The starting design is a nanobody (VHH) modelled against a VOC domain-containing protein from Chloroflexota, which it meets mainly through its CDR3 loop. All structures and binding effects described here are computed predictions, not experimental findings.

Target sequence: MPVLGISYVAVWSKNLAANRHVFANVLELPISYEDENIVVFETDGAQLVLQRATGADEHLDGTIQFGFHVTELEEVTRALIEAGQTIELDREELGMKQRVTVLRLSSGQSVEFIGE

Starting nanobody: QVQLVESGGGLVQAGDSLTLSCAASGRISSDYVMGWFRQHPGKEREFVASISWSDGETYYADSVKGRFTISRDDVKNMVYLQMNSLKPEDTAVYYCAAAHLALLSLGRRRYQYWGQGTQVTVSS

Folding the sequences together gives this model.
Amino acid sequence: MPVLGISYVAVWSKNLAANRHVFANVLELPISYEDENIVVFETDGAQLVLQRATGADEHLDGTIQFGFHVTELEEVTRALIEAGQTIELDREELGMKQRVTVLRLSSGQSVEFIGE
Amino acid sequence: QVQLVESGGGLVQAGDSLTLSCAASGRISSDYVMGWFRQHPGKEREFVASISWSDGETYYADSVKGRFTISRDDVKNMVYLQMNSLKPEDTAVYYCAAAHLALLSLGRRRYQYWGQGTQVTVSS
Repeated sequence: MPVLGISYVAVWSKNLAANRHVFANVLELPISYEDENIVVFETDGAQLVLQRATGADEHLDGTIQFGFHVTELEEVTRALIEAGQTIELDREELGMKQRVTVLRLSSGQSVEFIGE
Repeated sequence: QVQLVESGGGLVQAGDSLTLSCAASGRISSDYVMGWFRQHPGKEREFVASISWSDGETYYADSVKGRFTISRDDVKNMVYLQMNSLKPEDTAVYYCAAAHLALLSLGRRRYQYWGQGTQVTVSS
């Protein structure tokens, strides 16, 4: 199975600034990218993401989302379908080769698989 | 920071053409991809088209290839979606979105800036 590991863990919150203080200033995690809606911290092997829950995404406030980096996305997607899992259709997100398959867990949570 | 404002939506007949515009305020650099998404009633947002700011490379969802064209004006910080041969199934709220390339590992969360959307309604 071509799963390499967790790519990111995202924490959704309406209050980005308070969460930023904890991870950036108290825990001193290095920031690799930041704007008014998102802070990305580098950790060993995965990114920790703080995401502002506003607009179309306000319903995500208080939730955690995560994804896996994979080497063969079509192979992973096929295996999940063959195992009877609920999959959202793979969508092209950007003008790049990477795509995303979304697994919908029975709890209602989404898990992403990111790869080519 | 980047703010995105869509315009150009409206009510049209099947077969008509319509151009959506997206005005970006703030700094758009070669490190961004701009795109259009749409949300049909009761469904999640789906990808429509994207354009790389650095080289103008474009990508389209299969459902719109040959009918829609994305373009940009980097002097005016504008992105356009020319929609031809519109069908009732193109009825949706259309969103402009922007992604910084540094966010490549974030799956669907690569797009961190979103407009408020513009309604396109195509009647039969």

Numbering runs sequentially along each chain, and residues belong to the binder unless marked as the target's. In CDR3, His100, Ala102 and Leu103 gather around target Tyr33, Leu106 rests on target Tyr8 and Val49, and Arg108 and Arg109 lie against target Glu112 and Trp12, respectively. From CDR2, Ser50 and Tyr59 meet target Gly95, while framework Arg45 forms a salt bridge with target Asp57. Each candidate is made from, and compared with, the best design so far, called the template.

What, is the binding consequence of His100 to Tyr with Leu103 to Phe?

Prediction: Decline. In the template both residues touch target Tyr33, and Leu103 also reaches target Ile38. Larger rings may crowd this patch, but the candidate cannot be placed reliably, so its contacts are unknown.

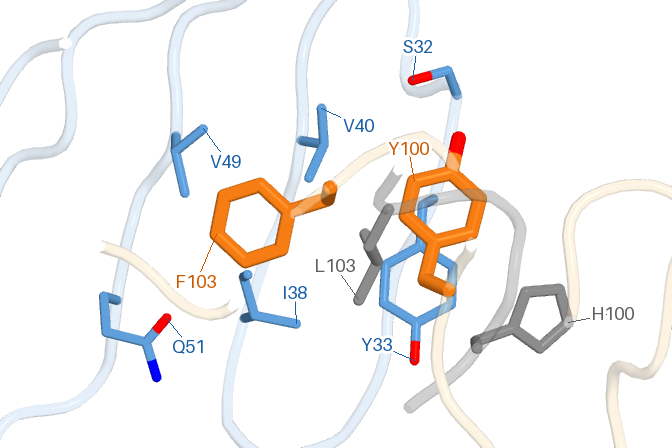
His100 to Tyr and Leu103 to Phe near target Tyr33 and Ile38, with old side chains gray, new ones orange and target residues blue. Here and below, any dashes link polar atoms that lie close in one sampled model; some don't hold up in repeat predictions, and the text doesn't count them.

Is Val33 to Leu with Tyr59 to Asp positive, negative or null for affinity?

Prediction: Negative, most likely. Tyr59 lies against target Gly95, which Val33 only grazes. No dependable pose emerges for the candidate. Trading a ring for a short carboxylate may sacrifice packing, though either mutation could be responsible.

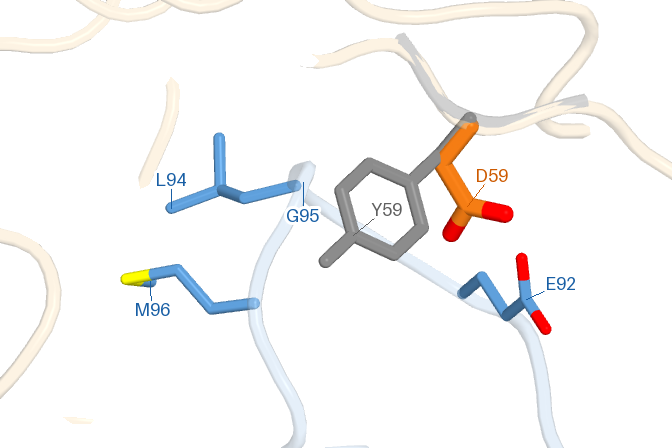
Tyr59 to Asp, overlaid on the template's pose, near target Gly95 and Met96.

Briefly, what do Tyr59 to Phe and Arg108 to Phe do to binding?

Prediction: They improve it greatly, and this candidate becomes the template. Phe59 keeps target Gly95 and adds target Met96 and Lys97. Phe108 nestles among target Tyr8, Ala10, Trp12, Gln51 and Gln65, a partly aromatic surface that plausibly suits a ring. Its backbone hydrogen-bonds to target Glu112, which the arginine simply leaned against. Ser50 loses its hydrogen bond to target Gly95. This comparison alone cannot divide the credit.

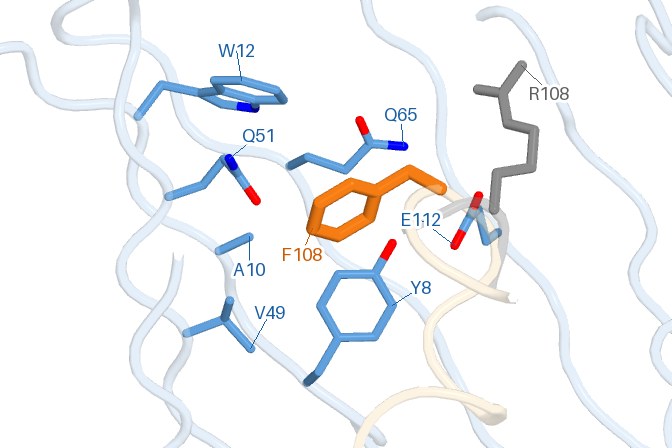
Arg108 to Phe among target Tyr8, Ala10, Trp12 and Gln65.

How would one word describe the effect of Phe108 to Arg on binding?

Prediction: Decline. The ring's contacts around target Tyr8 and Trp12 disappear, the arginine finds no lasting partner, and the binder shifts. Since Phe59 stays, Phe108 itself appears to help in this setting.

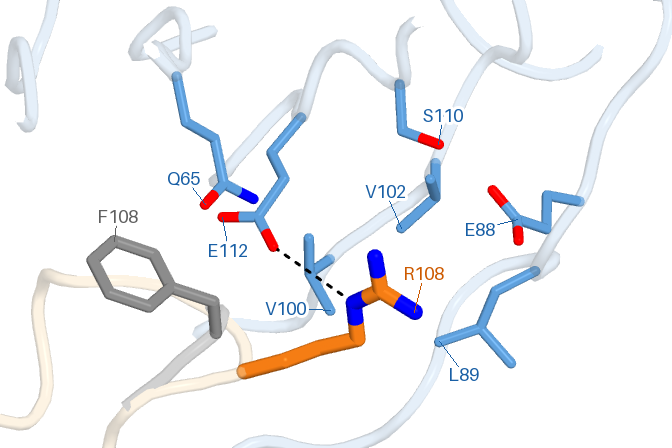
Phe108 to Arg with target Gln65, Glu88 and Glu112.

How does Ala99 to Thr with Phe108 to Arg rate for affinity?

Prediction: Positive, most likely, and both mutations enter the template. Position 108 leaves the aromatic patch. The arginine forms salt bridges with target Glu88 and Glu112, makes backbone hydrogen bonds to target Gln65 and Glu112, and lies along target Leu89, Val100 and Val102. Such a site suits a charged tip on a long aliphatic stem.

Only Thr99 separates this candidate from the previous one, so it accounts for the turnaround. Neither alanine nor threonine there holds a target contact, which suggests an indirect effect, perhaps on the shape of CDR3.

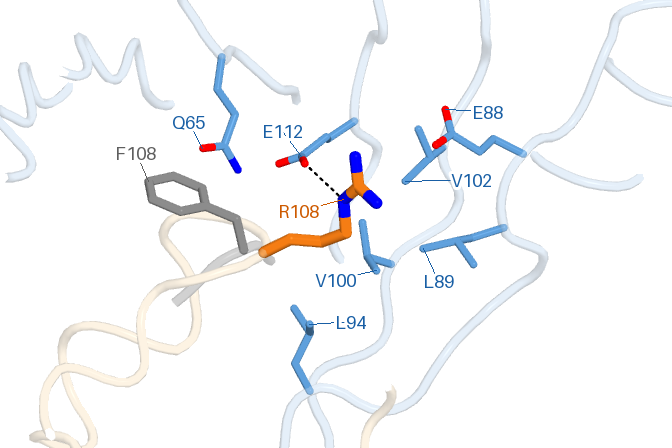
Phe108 to Arg beside target Glu88, Leu89, Val100 and Glu112.

In brief, how does Arg109 to Pro affect binding?

Prediction: It impairs it severely. Arg109 rests against target Trp12 and Leu60, whereas the proline candidate has no trustworthy placement. Proline lacks arginine's reach and restricts the backbone, and either could matter.

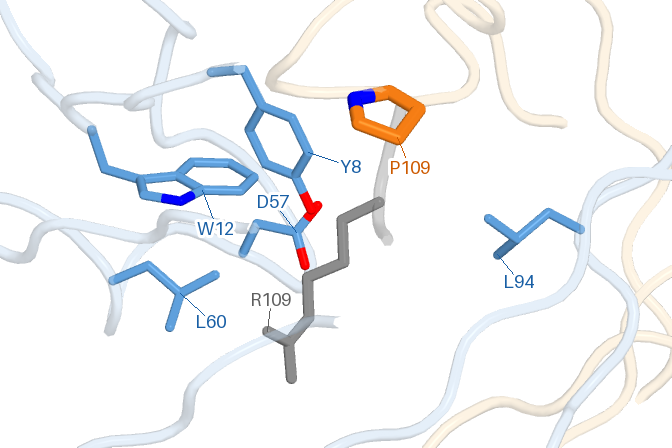
Arg109 to Pro, overlaid on the template's pose, near target Trp12 and Leu60.

In a word or two, what follows for binding from Leu106 to Glu with Tyr111 to Arg?

Prediction: Steep decline. Leu106 sits among target Tyr8, Val40, Gln47 and Val49, and Tyr111 hydrogen-bonds to the backbone of target Leu94. Burying a carboxylate in the leucine's largely nonpolar site is probably costly, but the new pose is too uncertain to confirm this, and Arg111 may contribute.

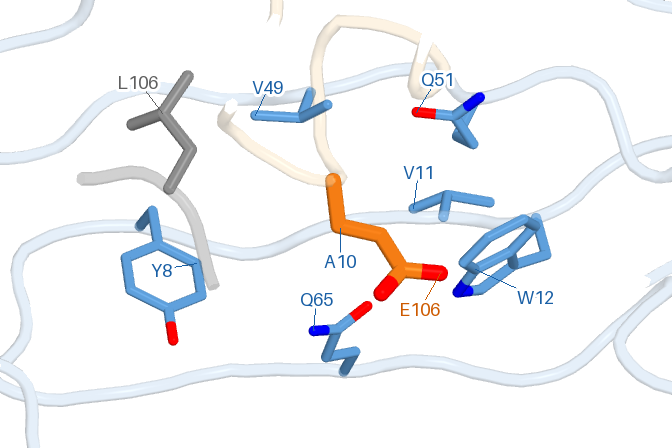
Leu106 to Glu, overlaid on the template's pose, near target Tyr8 and Val49.

Is Phe59 to Arg positive, negative or null for affinity?

Prediction: Strongly negative, most likely. Phe59 touches target Glu93, Met96 and Lys97; arginine keeps the latter two and exchanges the first for target Gly95. Ser52, Leu104 and Arg108 also lose contacts. A flat, neutral ring may fit this stretch better than a flexible cation beside a target lysine.

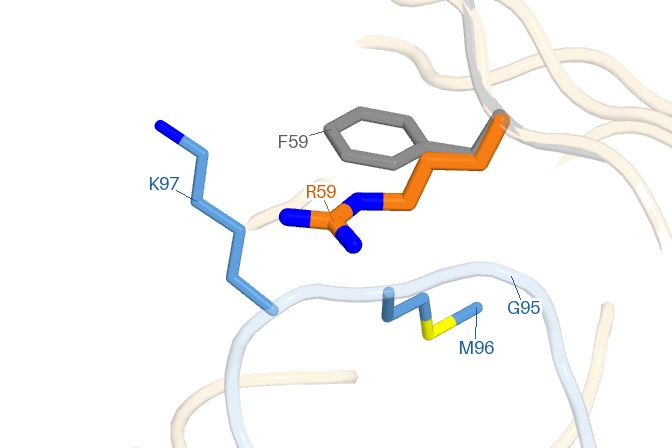
Phe59 to Arg by target Gly95, Met96 and Lys97, with the template overlaid on the new pose.

Briefly, what do Phe59 to Leu and Leu106 to Ile mean for binding?

Prediction: They impair it greatly. Leu59 trades target Glu93 for Gly95. Ile106 keeps target Tyr8 and Val49 and gains target Ile38, but leaves target Val40 and Gln47. The binder moves and the Arg45 salt bridge breaks. Both mutations preserve hydrophobicity, so shape probably matters at one or both sites.

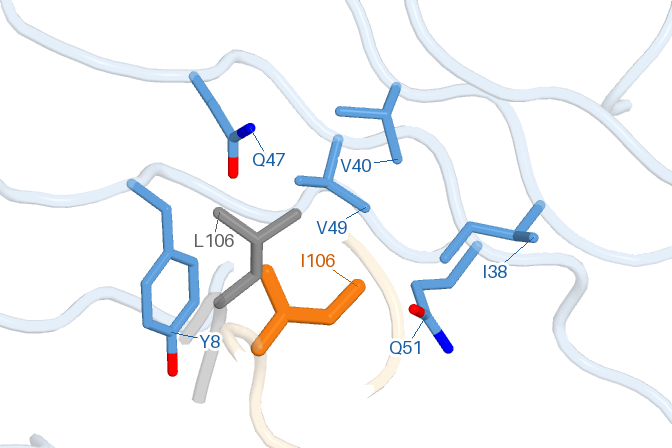
Leu106 to Ile among target Tyr8, Ile38, Val40 and Val49.

What short phrase describes binding after Ser52 to Ala and Ser105 to Ala?

Prediction: Large decline. Position 52 lets go of target Met96. Position 105 loses its backbone hydrogen bond to target His69 and only brushes target Met96 and Gln98, while Leu106 leaves target Val49. Alanine retains the backbone groups needed for that bond, so the loop has probably rearranged.

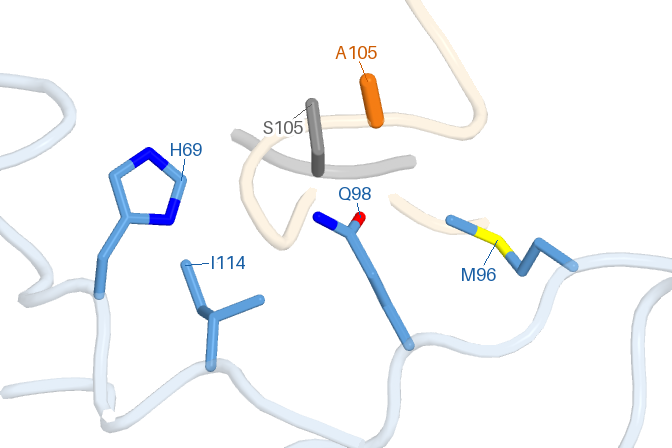
Ser105 to Ala near target His69, Met96 and Gln98.

How does Leu103 to Asn with Arg109 to Ser rate for affinity?

Prediction: Strongly negative, most likely. Asn103 gives up target Tyr33 and scarcely reaches target Ile38. As the pose changes, Ser109 leaves target Trp12 and Leu60 for target Leu94 and Val100 and a hydrogen bond to target Glu112. These gains apparently fail to replace the lost nonpolar packing.

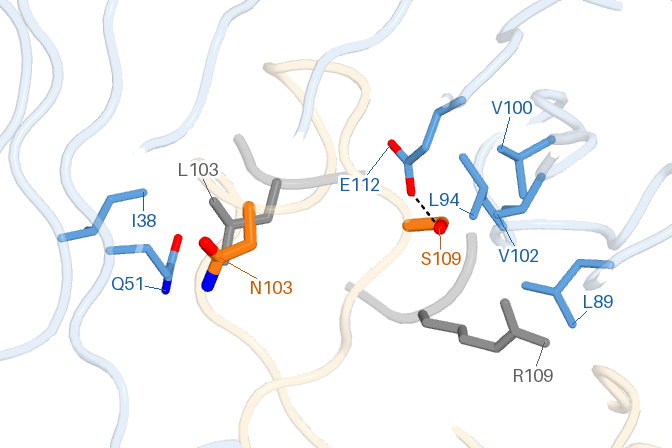
Leu103 to Asn and Arg109 to Ser near target Ile38, Leu94 and Glu112, with the template overlaid on the new pose.

In short, how do Leu104 to Phe and Gly107 to Thr affect binding?

Prediction: They impair it sharply. Phe104 retains target Gly95 and Met96 and adds target Leu94, while Thr107, like the glycine, only skims the surface. Elsewhere Arg45, Ser52 and Leu106 lose contacts. Added bulk or reduced backbone freedom may disturb the wider fit.

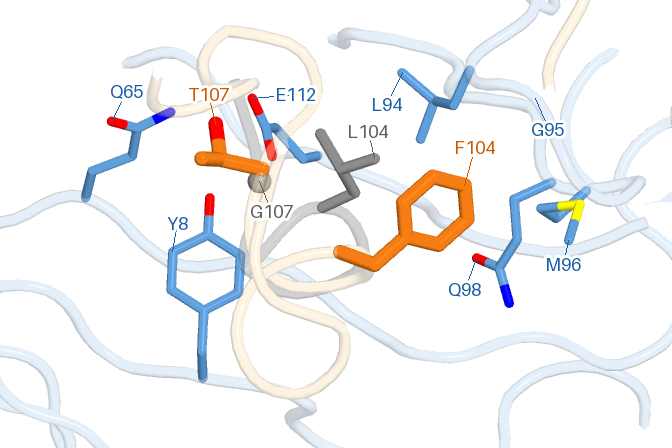
Leu104 to Phe and Gly107 to Thr with target Tyr8, Leu94, Gly95 and Met96.

What or two, is the binding consequence of Gly107 to Ser with Arg108 to Tyr?

Prediction: Steep decline. Ser107 turns a glancing contact with target Glu112 into a hydrogen bond. Tyr108 lies against target Leu89 and Leu94 but, being neutral, cannot keep the salt bridges to target Glu88 and Glu112. That loss is a plausible cause, though replacing the glycine may also hurt.

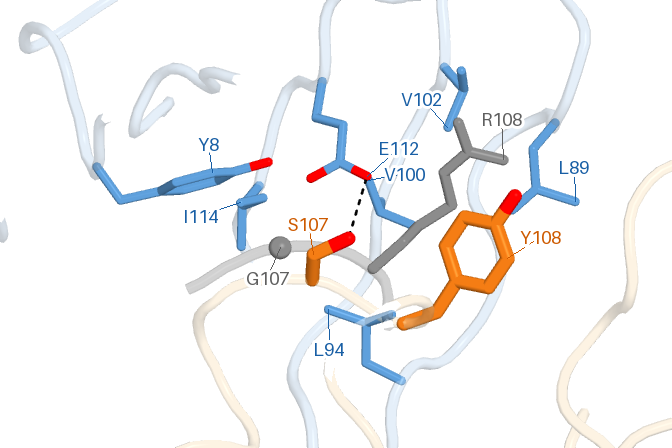
Gly107 to Ser and Arg108 to Tyr near target Leu89, Leu94 and Glu112.

Is Ser105 to Thr with Leu106 to Ser positive, negative or null for affinity?

Prediction: Strongly negative, most likely. Thr105 lacks the backbone hydrogen bond to target His69, Ser106 keeps only target Tyr8 from the leucine's partners, and the binder repositions. A small polar residue probably underfills the leucine's site, although the two effects cannot be separated.

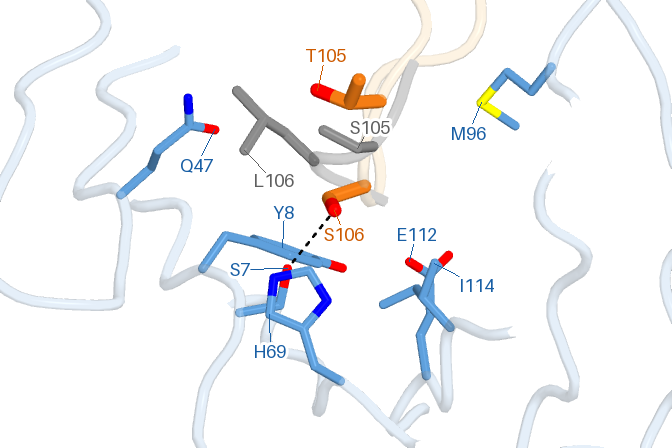
Ser105 to Thr and Leu106 to Ser with target Tyr8, Gln47 and His69.

Briefly, what do Phe59 to Leu and Arg110 to Met do to binding?

Prediction: They impair it greatly. Leu59 touches only target Gly95, in place of target Glu93, Met96 and Lys97. Methionine lacks the donors with which Arg110 hydrogen-bonds to target Gln51 and Gln65, and it finds no stable contact. Either loss could explain the result.

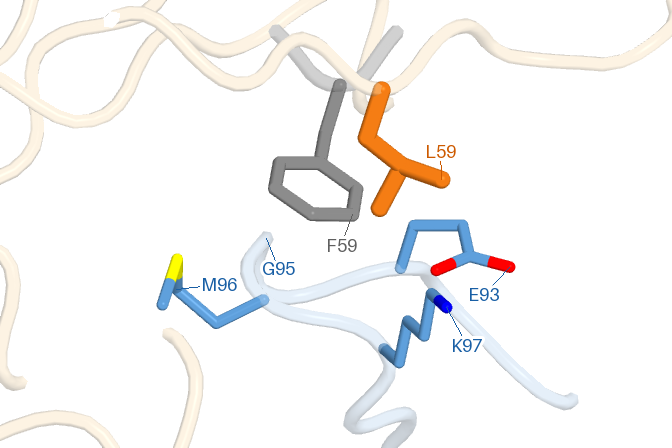
Phe59 to Leu beside target Glu93, Gly95, Met96 and Lys97.

What short phrase sums up the effect of Arg109 to Val on binding?

Prediction: Large decline. Valine loses target Trp12 and Leu60 and merely grazes target Gln51. Arg110 gains a salt bridge with target Glu112, but Arg45 loses its own. Taken with the proline and serine candidates, this suggests that position 109 needs arginine's length, and perhaps its charge.

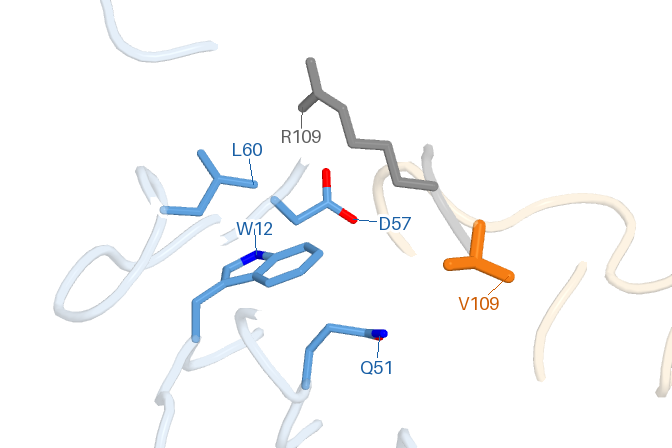
Arg109 to Val near target Trp12, Gln51 and Leu60.

How does His100 to Trp with Leu103 to Met rate for affinity?

Prediction: Strongly negative, most likely. The original pair covers target Tyr33 and Ile38, and the replacements yield no reliable arrangement to inspect. As with tyrosine and phenylalanine here, a poorer steric fit is possible but unproven.

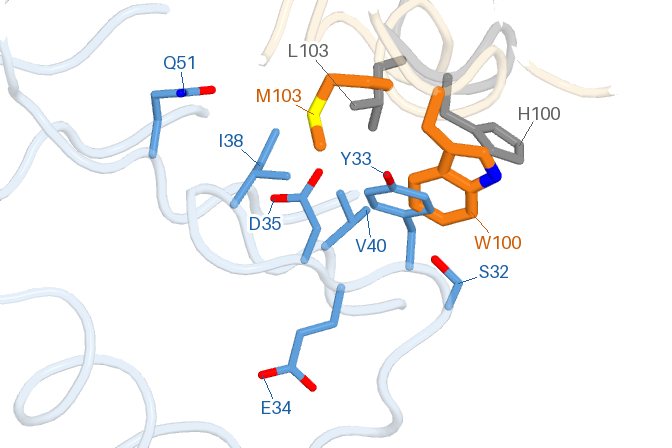
His100 to Trp and Leu103 to Met, overlaid on the template's pose, near target Tyr33 and Ile38.

In brief, how does Leu101 to Lys affect binding?

Prediction: It improves it, and Lys101 joins the template. Neither side chain has a steady partner on the target. Framework Phe47 gains a contact with target Glu92, but the contacts do not clearly explain the improvement.

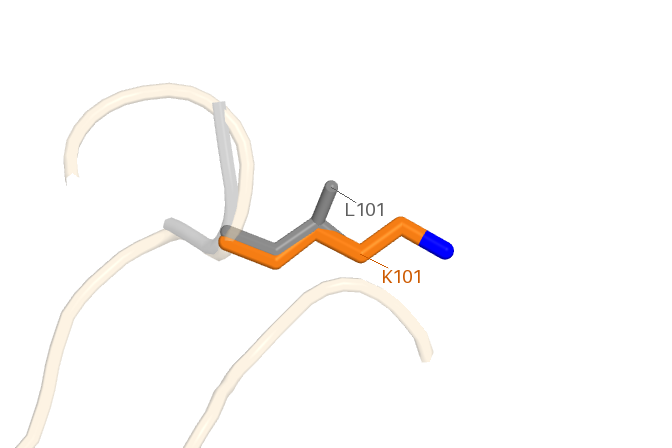
Leu101 to Lys, with no target residue close enough to be drawn.

This last candidate is the best overall. It carries Tyr59 to Phe, Ala99 to Thr and Leu101 to Lys, has a confidently modelled interface, and is predicted to bind far better than the starting design.

Final nanobody: QVQLVESGGGLVQAGDSLTLSCAASGRISSDYVMGWFRQHPGKEREFVASISWSDGETFYADSVKGRFTISRDDVKNMVYLQMNSLKPEDTAVYYCAATHKALLSLGRRRYQYWGQGTQVTVSS

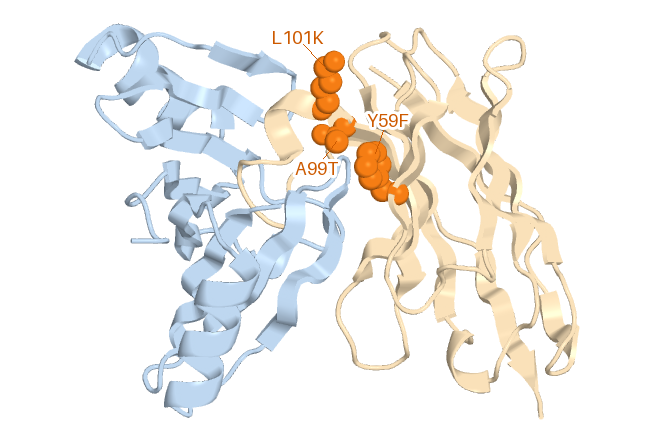
The final complex, with the target pale blue, the binder pale orange and side chains that differ from the start as orange spheres.

Against this target, the predictions favor a CDR3 that combines closely fitted nonpolar residues with long, charged ones. Leu106 fills the site around target Tyr8, Val40 and Val49, His100 and Leu103 cover target Tyr33, and Leu104 meets target Gly95 and Met96. Arg108 pairs with target Glu88, Arg109 spans target Trp12 and Leu60, and Arg110 engages target Gln51 and Gln65. Position 108 depends on its setting: phenylalanine beats arginine alongside Ala99, but arginine with Thr99 does better still. In CDR2, the preferred residue at 59 is phenylalanine, lying over target Glu93, Met96 and Lys97. Thr99 and Lys101 are favored without steadily touching the target.

The predictions argue most directly against shortening Arg109 or putting arginine at 59. With less certainty, since the mutations come in pairs, they also disfavor leucine or aspartate at 59, polar or differently shaped residues at 103 and 106, extra bulk at 100, 104 and 107, and replacing Ser52, Ser105, Arg110 or Tyr111.